# Tuning a nanobody against Legionella cytochrome c5

Target, Legionella cytochrome c5 (possibly one domain of it): MRFLSRLLLLLLSTTLWAASHHPQDFLKEVRGRSDEGRQIVNHYCANCHATKPLIELGAPKIGQASDWEPRLKAGLELLFQQADTGINAMPARGGCFECSDEQLKLAILALLPEKVIIDQKLIKKFLEKTNS

Starting nanobody: QVQLVESGGGLVRPGGSLRLSCAASGSISGIFLMGWYRQAPGKQRELVARILTDGDADYADSVKGRFTISRDNAKNAVYLQMNSLKPEDTAVYYCNAYRLSGGPSSYWGQGTQVTVSS

Modelled complex:
């Protein structure tokens, strides 16, 4: 009698493995959504870059023009290179090594002030070497 | 969600012409950049042509003078007129669109085959 009850509990415990961490599943799920870049920011970047960050390192805050304008003087390509390789306390790619270069560029665009992202010719040039 | 549907691919002899079409449907507001990429077997996907809402367009060097991209903003549709086709143009051609408003994102079609062969 007690062996059958313990065997049923072991079978139920196997369902918990389906809820484990799957970083590739997150990126596949956000692919093609209208807010893909914002979802990547929320998942990988916001601990430092949110307006009220969990980690207070003085990182430039999402959408805050006064934080981003000085950093934009050297251009969007330098921002990408710094995000890709890491700079100061910011880890390479914000820790998203599974992200494509296109996804990293979408995330960077989601951090920037709206005033910057309305310049379509600038954004077209920024997306020039996107592989997918 | 945005869906991109390509059409107009097929088999054509060298020197021939094809016209590709791509229509965007769904939540299409905020799409600003549309274009075409292609991928031949065993090669990386490469830009062919892309166009902004104001008509500003880029072309790969290998297609300049032979291909023309155009856009219908009212339909959010993009077209690729391909003239003087060469066997090197054989590839799957993918439509791509970028949105900025509502969050930056990218959309891809499933592709249409273009084969240039004797």
């Amino acid at each position: 009698m007690r062996f059958l009850s313990r065997l049923l509990l072991l079978l139920l415990s196997t369902t918990l493995w389906a809820a484990s961490h799957h970083p590739q599943d997150f990126l596949k799920e956000v692919r093609g959504r209208s807010d893909e870049g914002r979802q990547i920011v929320n998942h990988y970047c916001a601990n430092c870059h949110a307006t009220k960050p969990l980690i207070e390192l003085g990182a430039p805050k999402i959408g805050q023009a006064s934080d981003w304008e000085p950093r934009l003087k050297a251009g969007l390509e330098l921002l990408f290179q710094q995000a890709d390789t890491g700079i100061n306390a910011m880890p390479a790619r914000g820790g998203c090594f599974e992200c494509s270069d296109e996804q990293l560029k979408l995330a960077i665009l989601a951090l920037l002030p709206e005033k910057v992202i309305i310049d379509q010719k600038l954004i077209k040039k920024f997306l020039e070497k996107t592989n997918s | 969600q945005v869906q991109l549907v390509e059409s107009g691919g097929g088999l054509v002899r060298p020197g021939g012409s094809l016209r590709l079409s791509c229509a965007a449907s769904g939540s299409i507001s905020g799409i600003f950049l549309m274009g075409w990429y292609r991928q031949a077997p065993g090669k990386q996907r490469e830009l062919v042509a892309r166009i902004l809402t104001d008509g500003d367009a880029d072309y790969a060097d290998s297609v300049k003078g032979r291909f023309t991209i155009s856009r219908d903003n009212a339909k959010n549709a993009v077209y690729l007129q391909m003239n003087s086709l060469k066997p090197e143009d054989t590839a799957v051609y993918y439509c791509n669109a970028y949105r900025l408003s509502g969050g930056p994102s990218s959309y891809w079609g499933q592709g249409t085959q273009v084969t240039v062969s004797s």

The site had two parts: a target loop around Ser34 leading into Arg38, and a helical surface where Leu106, Leu109, Ile123 and Leu127 lay among the charges of Glu102, Lys121, Lys124 and Glu128. The nanobody's CDR3 reached both, while CDR1 and CDR2 faced the helix carrying those lysines.

Every structure and binding effect here came from computer prediction, with nothing measured. Substitutions are all in the nanobody, numbered sequentially rather than by an antibody scheme.

## 1. Y98F

Tyr98 in CDR3 hydrogen-bonded to target Glu102 and rested against Leu106 and Leu127. Predicted affinity fell, and the mutant had no reliable binding pose. Phenylalanine lacks only the hydroxyl, so that group's bond to Glu102 probably mattered.

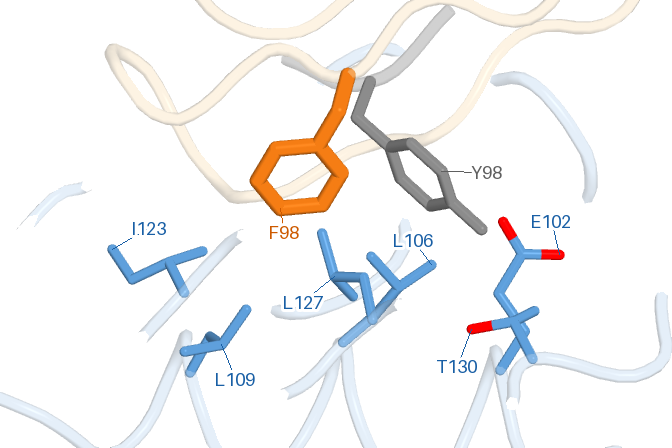
Y98F near target Glu102, Leu106 and Leu127, with the old side chain gray, the new one orange and target residues blue. In every panel, a dashed line is a polar contact in that particular model; the description keeps to bonds found in a majority of the models.

## 2. R50G + G103Y

Arg50 in CDR2 lay against target Lys124 and Glu128, bonding to the lysine's backbone but sitting near its positive charge. Gly103 in CDR3 only grazed target Ser34, Asp35 and Arg38. The mutant was expected to be a stronger binder and became the working design.

Gly50 made little contact, while Tyr103 leaned on target Asp35 and Arg38, hydrogen-bonding to the latter. Nanobody Leu47 also reached target Glu128. Charge relief and added surface could both have helped, but this mutant could not separate them.

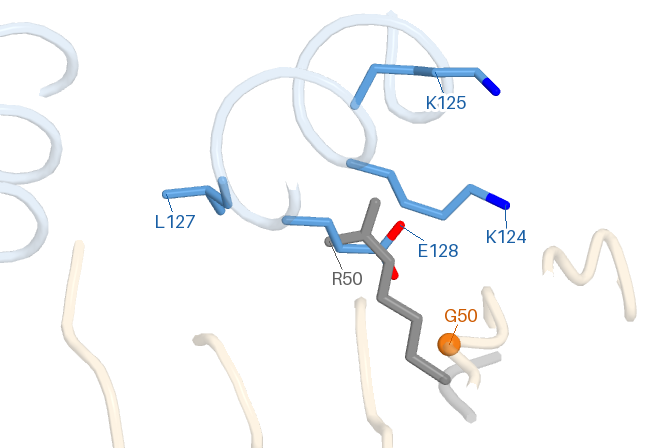
R50G beside target Lys124 and Glu128.

## 3. L52Y + Y98S

Leu52 in CDR2 sat against target Gln120, Lys121 and Lys124. Tyr98 now bonded to target Asn131 as well as Glu102. Predicted affinity fell sharply, with no dependable pose. Serine was probably too short to replace Tyr98, though a ring at 52 may also have crowded the helix.

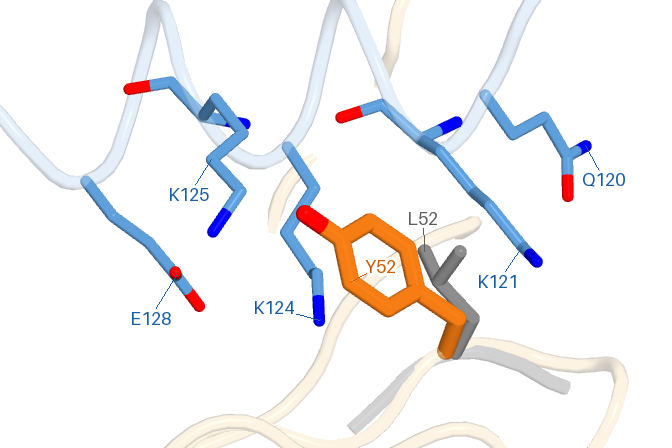
L52Y overlaid on the earlier pose, near target Gln120, Lys121 and Lys124.

## 4. L33I + R99Q

Leu33 in CDR1 touched target Lys124, Leu127 and Glu128, and Arg99 in CDR3 touched target Ser34. Predicted affinity was essentially unchanged, so the pair was not kept.

Ile33 met target Gln120 and Lys124, and Gln99 bonded to the Ser34 backbone. Nanobody Ile31 and Thr53 gained contact with target Gln120, but Phe32 lost its hold on Gln120, Ile123 and Leu127. Gains and losses may have cancelled.

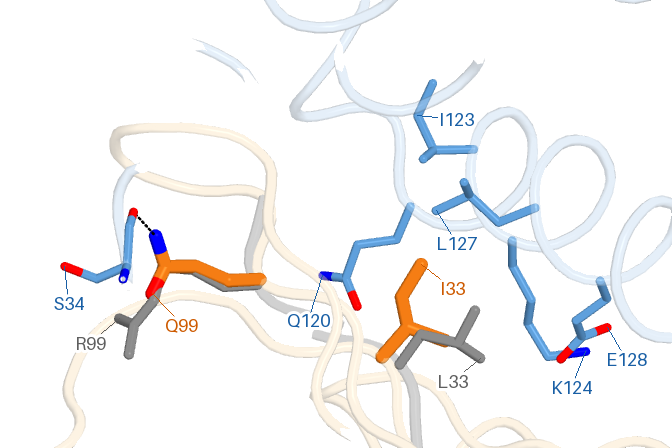
L33I + R99Q with target Ser34, Gln120, Lys124 and Leu127.

## 5. D58W

Asp58 in CDR2 formed a salt bridge with target Lys124, despite lying near the like-charged Glu128. The mutant was expected to be a much weaker binder and could not be placed with confidence. Losing the bridge and forcing a large ring between charged residues were both plausible causes.

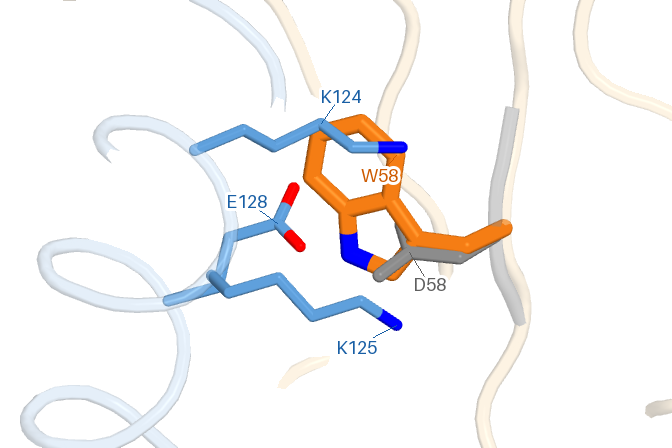
D58W overlaid on the earlier pose, beside target Lys124 and Glu128.

## 6. R99Q

Arg99, which rested on target Ser34, was now replaced alone. Predicted affinity rose, and the substitution joined the working design.

Gln99 kept that contact and added a hydrogen bond to the Ser34 backbone, while nanobody Gln1 reached target Glu29, Arg31 and Gly32. A neutral amide may suit this arginine-rich loop better than another positive charge. The result also implied that L33I had offset the benefit in mutant 4.

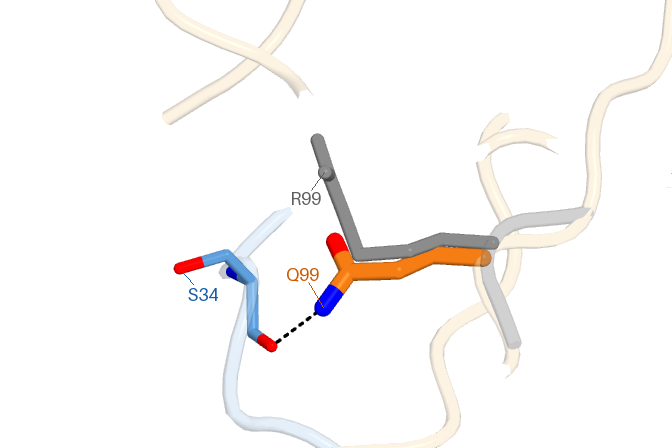
R99Q next to target Ser34.

## 7. L33N + Y107D

Leu33 contacted target Lys124, and Tyr107 in CDR3 covered target Gly32. Predicted affinity fell steeply, and no convincing pose emerged. Both substitutions traded nonpolar surface for small polar groups, so either could have been responsible.

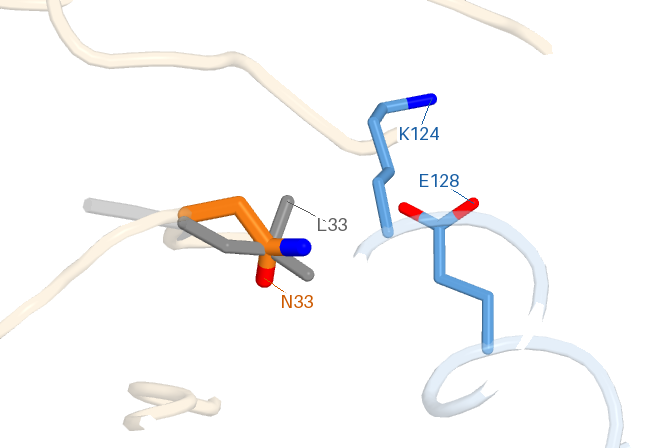
L33N overlaid on the earlier pose, near target Lys124 and Glu128.

## 8. G102R

Gly102 in CDR3 bonded through its backbone to target Glu114. With arginine there, the nanobody was expected to be a weaker binder. Arg102 found no lasting partner, despite the nearby acid, and nanobody Gln1 lost its contacts. The loop may have needed glycine's backbone freedom.

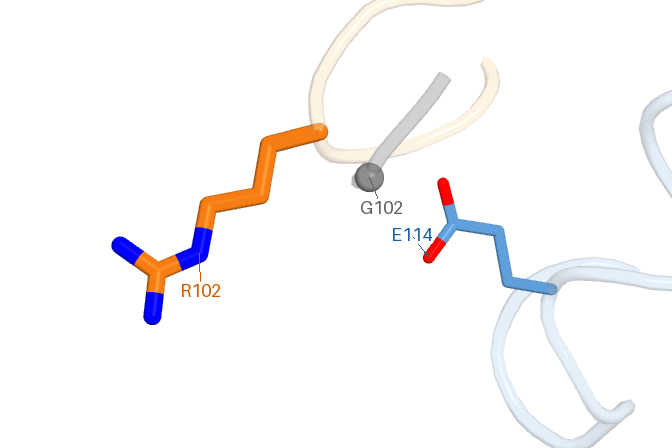
G102R near target Glu114.

## 9. P104V

Pro104 in CDR3 sat on target Leu106, Leu109 and Ala110, with a backbone hydrogen bond to Gly37. This mutant was expected to be a stronger binder and was carried forward.

Val104 kept only the Leu109 contact, and Gln1 left the target. However, nanobody Leu100 gained target Ile118, and framework Trp108 settled against target Glu102. A compact hydrophobic residue without proline's constraint probably let CDR3 seat better as a whole.

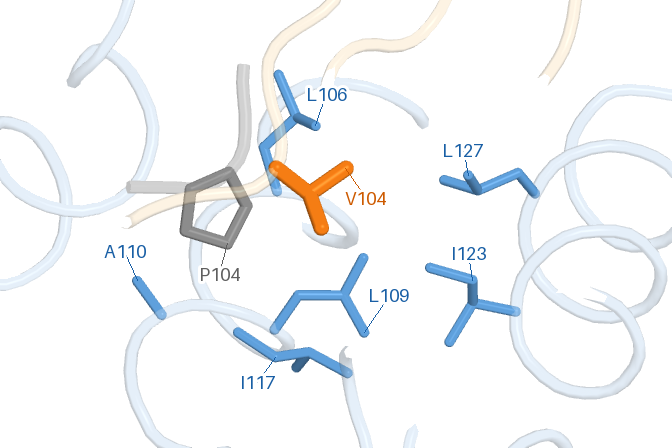
P104V among target Leu106, Leu109 and Ala110.

## 10. G50R

Gly50, which scarcely reached target Lys124 and Glu128, was changed back to arginine. Predicted affinity fell.

Arg50 recovered its old contacts, along with its closeness to the positive charge of target Lys124. Nanobody Leu47 lost target Glu128, and Leu52 lost Gln120. This isolated a benefit of Gly50, likely from less repulsion or more room for its neighbors.

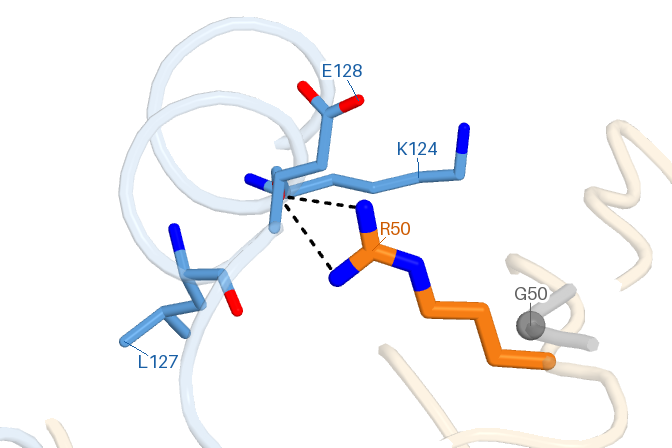
G50R beside target Lys124, Leu127 and Glu128.

## 11. Y103W

Tyr103 lay against target Asp35 and Arg38. Predicted affinity held about level, and tyrosine stayed. Trp103 kept both contacts and added target Ala110, suggesting that either ring supplied enough surface and the hydroxyl was dispensable.

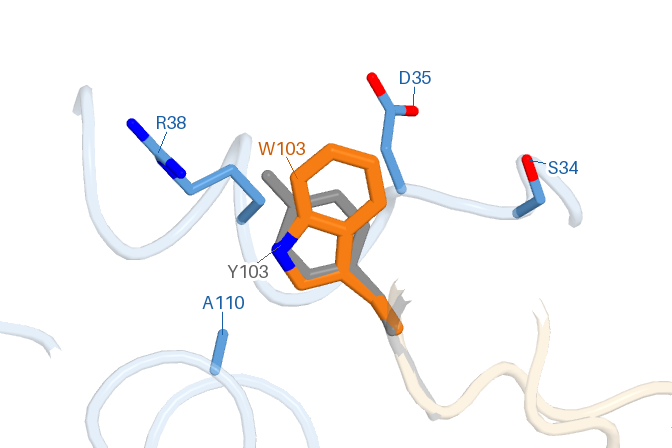
Y103W with target Asp35, Arg38 and Ala110.

## 12. V104F

Val104 touched target Leu109. The phenylalanine mutant was expected to be a weaker binder. Its ring reached further, adding target Ile117 and Ile123, but nanobody Leu100 lost target Ile118. The extra bulk may have pushed the loop out of its better fit.

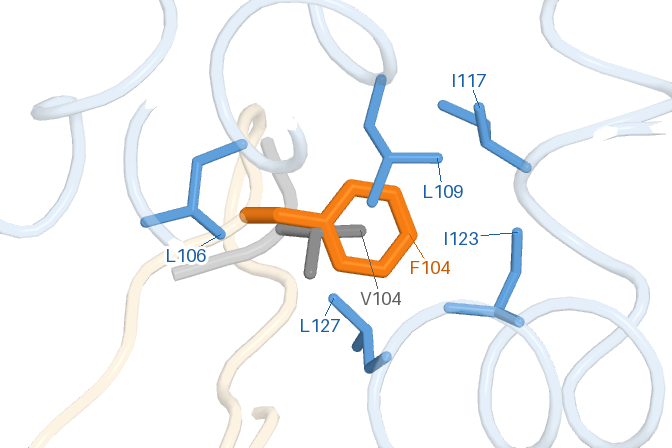
V104F among target Leu109, Ile117 and Ile123.

## 13. Y98V + L100D

Tyr98 bonded to target Glu102 and Asn131 and touched Leu127, while Leu100 in CDR3 nestled against target Ile117 and Ile118. Predicted affinity fell a long way, leaving no trustworthy pose. Valine could not make tyrosine's side-chain bonds, and aspartate brought charge to a hydrophobic patch; their separate costs were unknown.

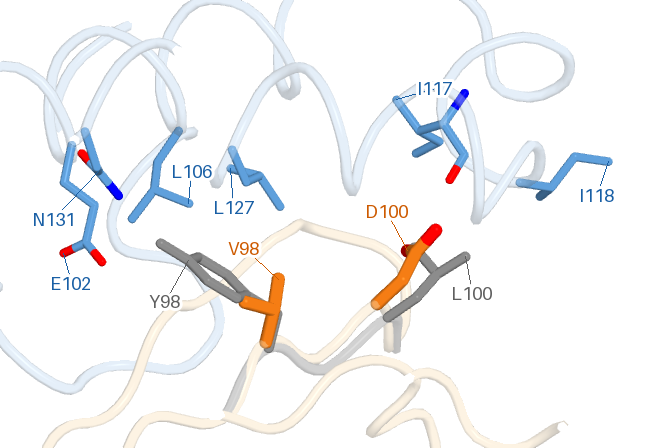
Y98V + L100D overlaid on the earlier pose, with target Glu102, Ile117, Ile118 and Asn131.

## 14. Y98E

Tyr98, spanning target Glu102, Leu127 and Asn131, was next replaced alone. The result was expected to be a far weaker binder. Glu98 retained only the Leu127 contact, and nanobody Trp108 also lost target Glu102. Repulsion between the two glutamates probably compounded the loss of the ring and hydroxyl.

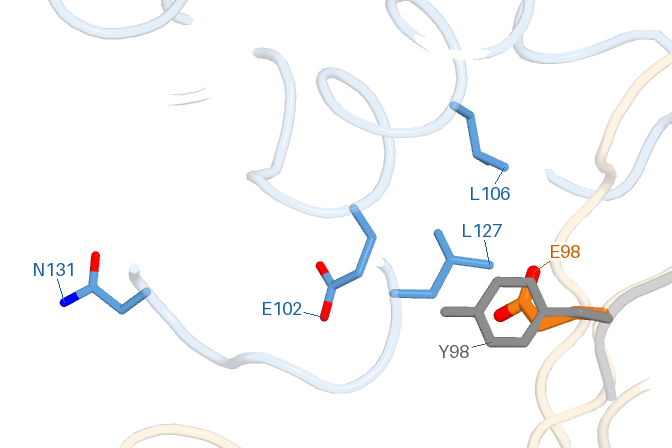
Y98E near target Glu102, Leu127 and Asn131.

## 15. S105P

Ser105 in CDR3 rested on target Ser34. Predicted affinity fell heavily. Pro105 still touched Ser34, but nanobody Tyr98 no longer lay against target Glu102, and Leu100 lost target Ile118. Proline's restricted backbone likely distorted CDR3 beyond the substituted position.

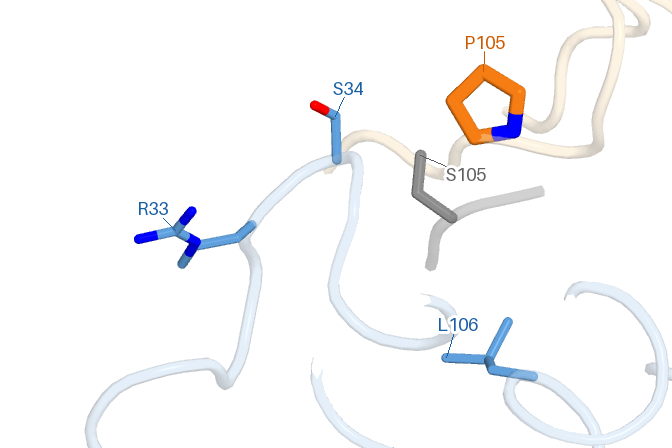
S105P near target Arg33, Ser34 and Leu106.

## 16. L52N

Leu52 lay across target Gln120, Lys121 and Lys124. With asparagine, predicted affinity fell. Asn52 reached only Lys124, suggesting that leucine's nonpolar surface better matched the hydrocarbon stems of these long polar side chains.

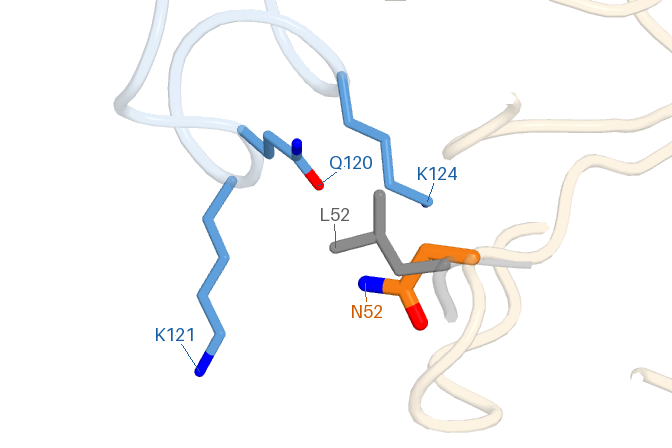
L52N beside target Gln120, Lys121 and Lys124.

## 17. S105T + S106N

Ser105 touched target Ser34, and its CDR3 neighbor Ser106 hydrogen-bonded to target Glu102. The mutant was expected to be a weaker binder.

Thr105 added a bond to the target Arg33 backbone, and Asn106 both bonded to and pressed against Glu102. Nanobody Tyr98, however, lost Glu102 entirely. That displacement may have outweighed the gains, though it could not be pinned on either substitution.

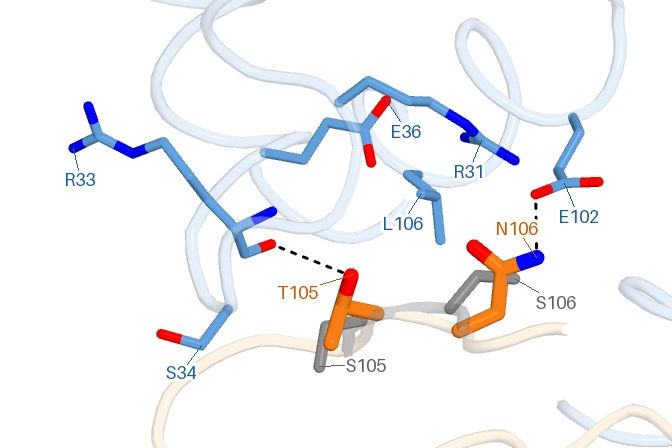
S105T + S106N with target Arg33, Ser34 and Glu102.

## 18. V104Y

Val104, in contact with target Leu109, was changed to tyrosine. Predicted affinity fell. Tyr104 touched target Leu109 and Ile123, while nanobody Leu100 lost target Ile118, just as with phenylalanine. Both results pointed to an aromatic ring being too bulky here.

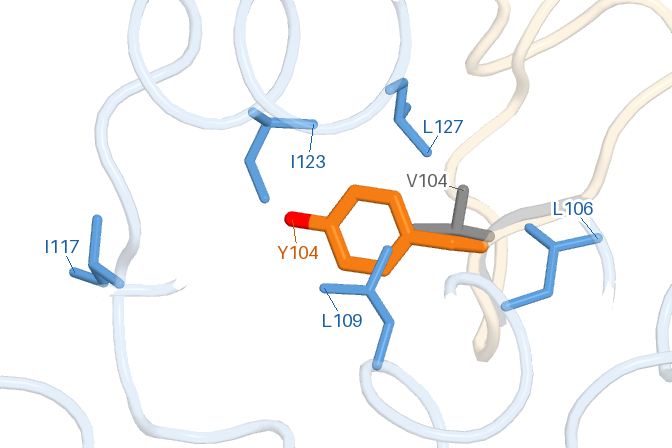
V104Y among target Leu109, Ile117 and Ile123.

## The final design and what the target wants

The best design carried R50G + R99Q + G103Y + P104V. It had a confidently modelled interface and was expected to be a much stronger binder than the starting nanobody.

Final sequence: QVQLVESGGGLVRPGGSLRLSCAASGSISGIFLMGWYRQAPGKQRELVAGILTDGDADYADSVKGRFTISRDNAKNAVYLQMNSLKPEDTAVYYCNAYQLSGYVSSYWGQGTQVTVSS

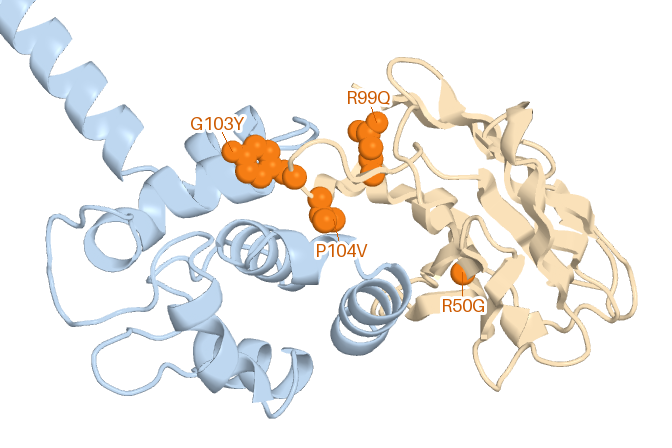
The final complex, with the target pale blue, the nanobody pale orange and side chains that differ from the start as orange spheres.

In CDR3, the predictions favored Tyr98, with its ring on target Leu127 and its hydroxyl available to target Glu102 and Asn131. Nanobody Ser106 and Trp108 also engaged Glu102. The target's hydrophobic patch suited aliphatic side chains, with Leu100 on Ile117 and Ile118, and Val104 on Leu109. Toward the target loop, glutamine was preferred to arginine at 99, and either tyrosine or tryptophan served at 103.

Along the target's lysine-bearing helix, the predictions favored leucine at nanobody positions 33 and 52, glycine at 50, and Asp58 paired with target Lys124. Nanobody Phe32 covered target Gln120 and Ile123, and Asp56 paired with target Lys121, though neither was tested by substitution.

The modelled results argued against replacing Tyr98 or Asp58, placing arginine at 50 or 102, and putting an aromatic ring at 104 or proline at 105. Extra contacts at one position were a poor bargain when its neighbors lost theirs.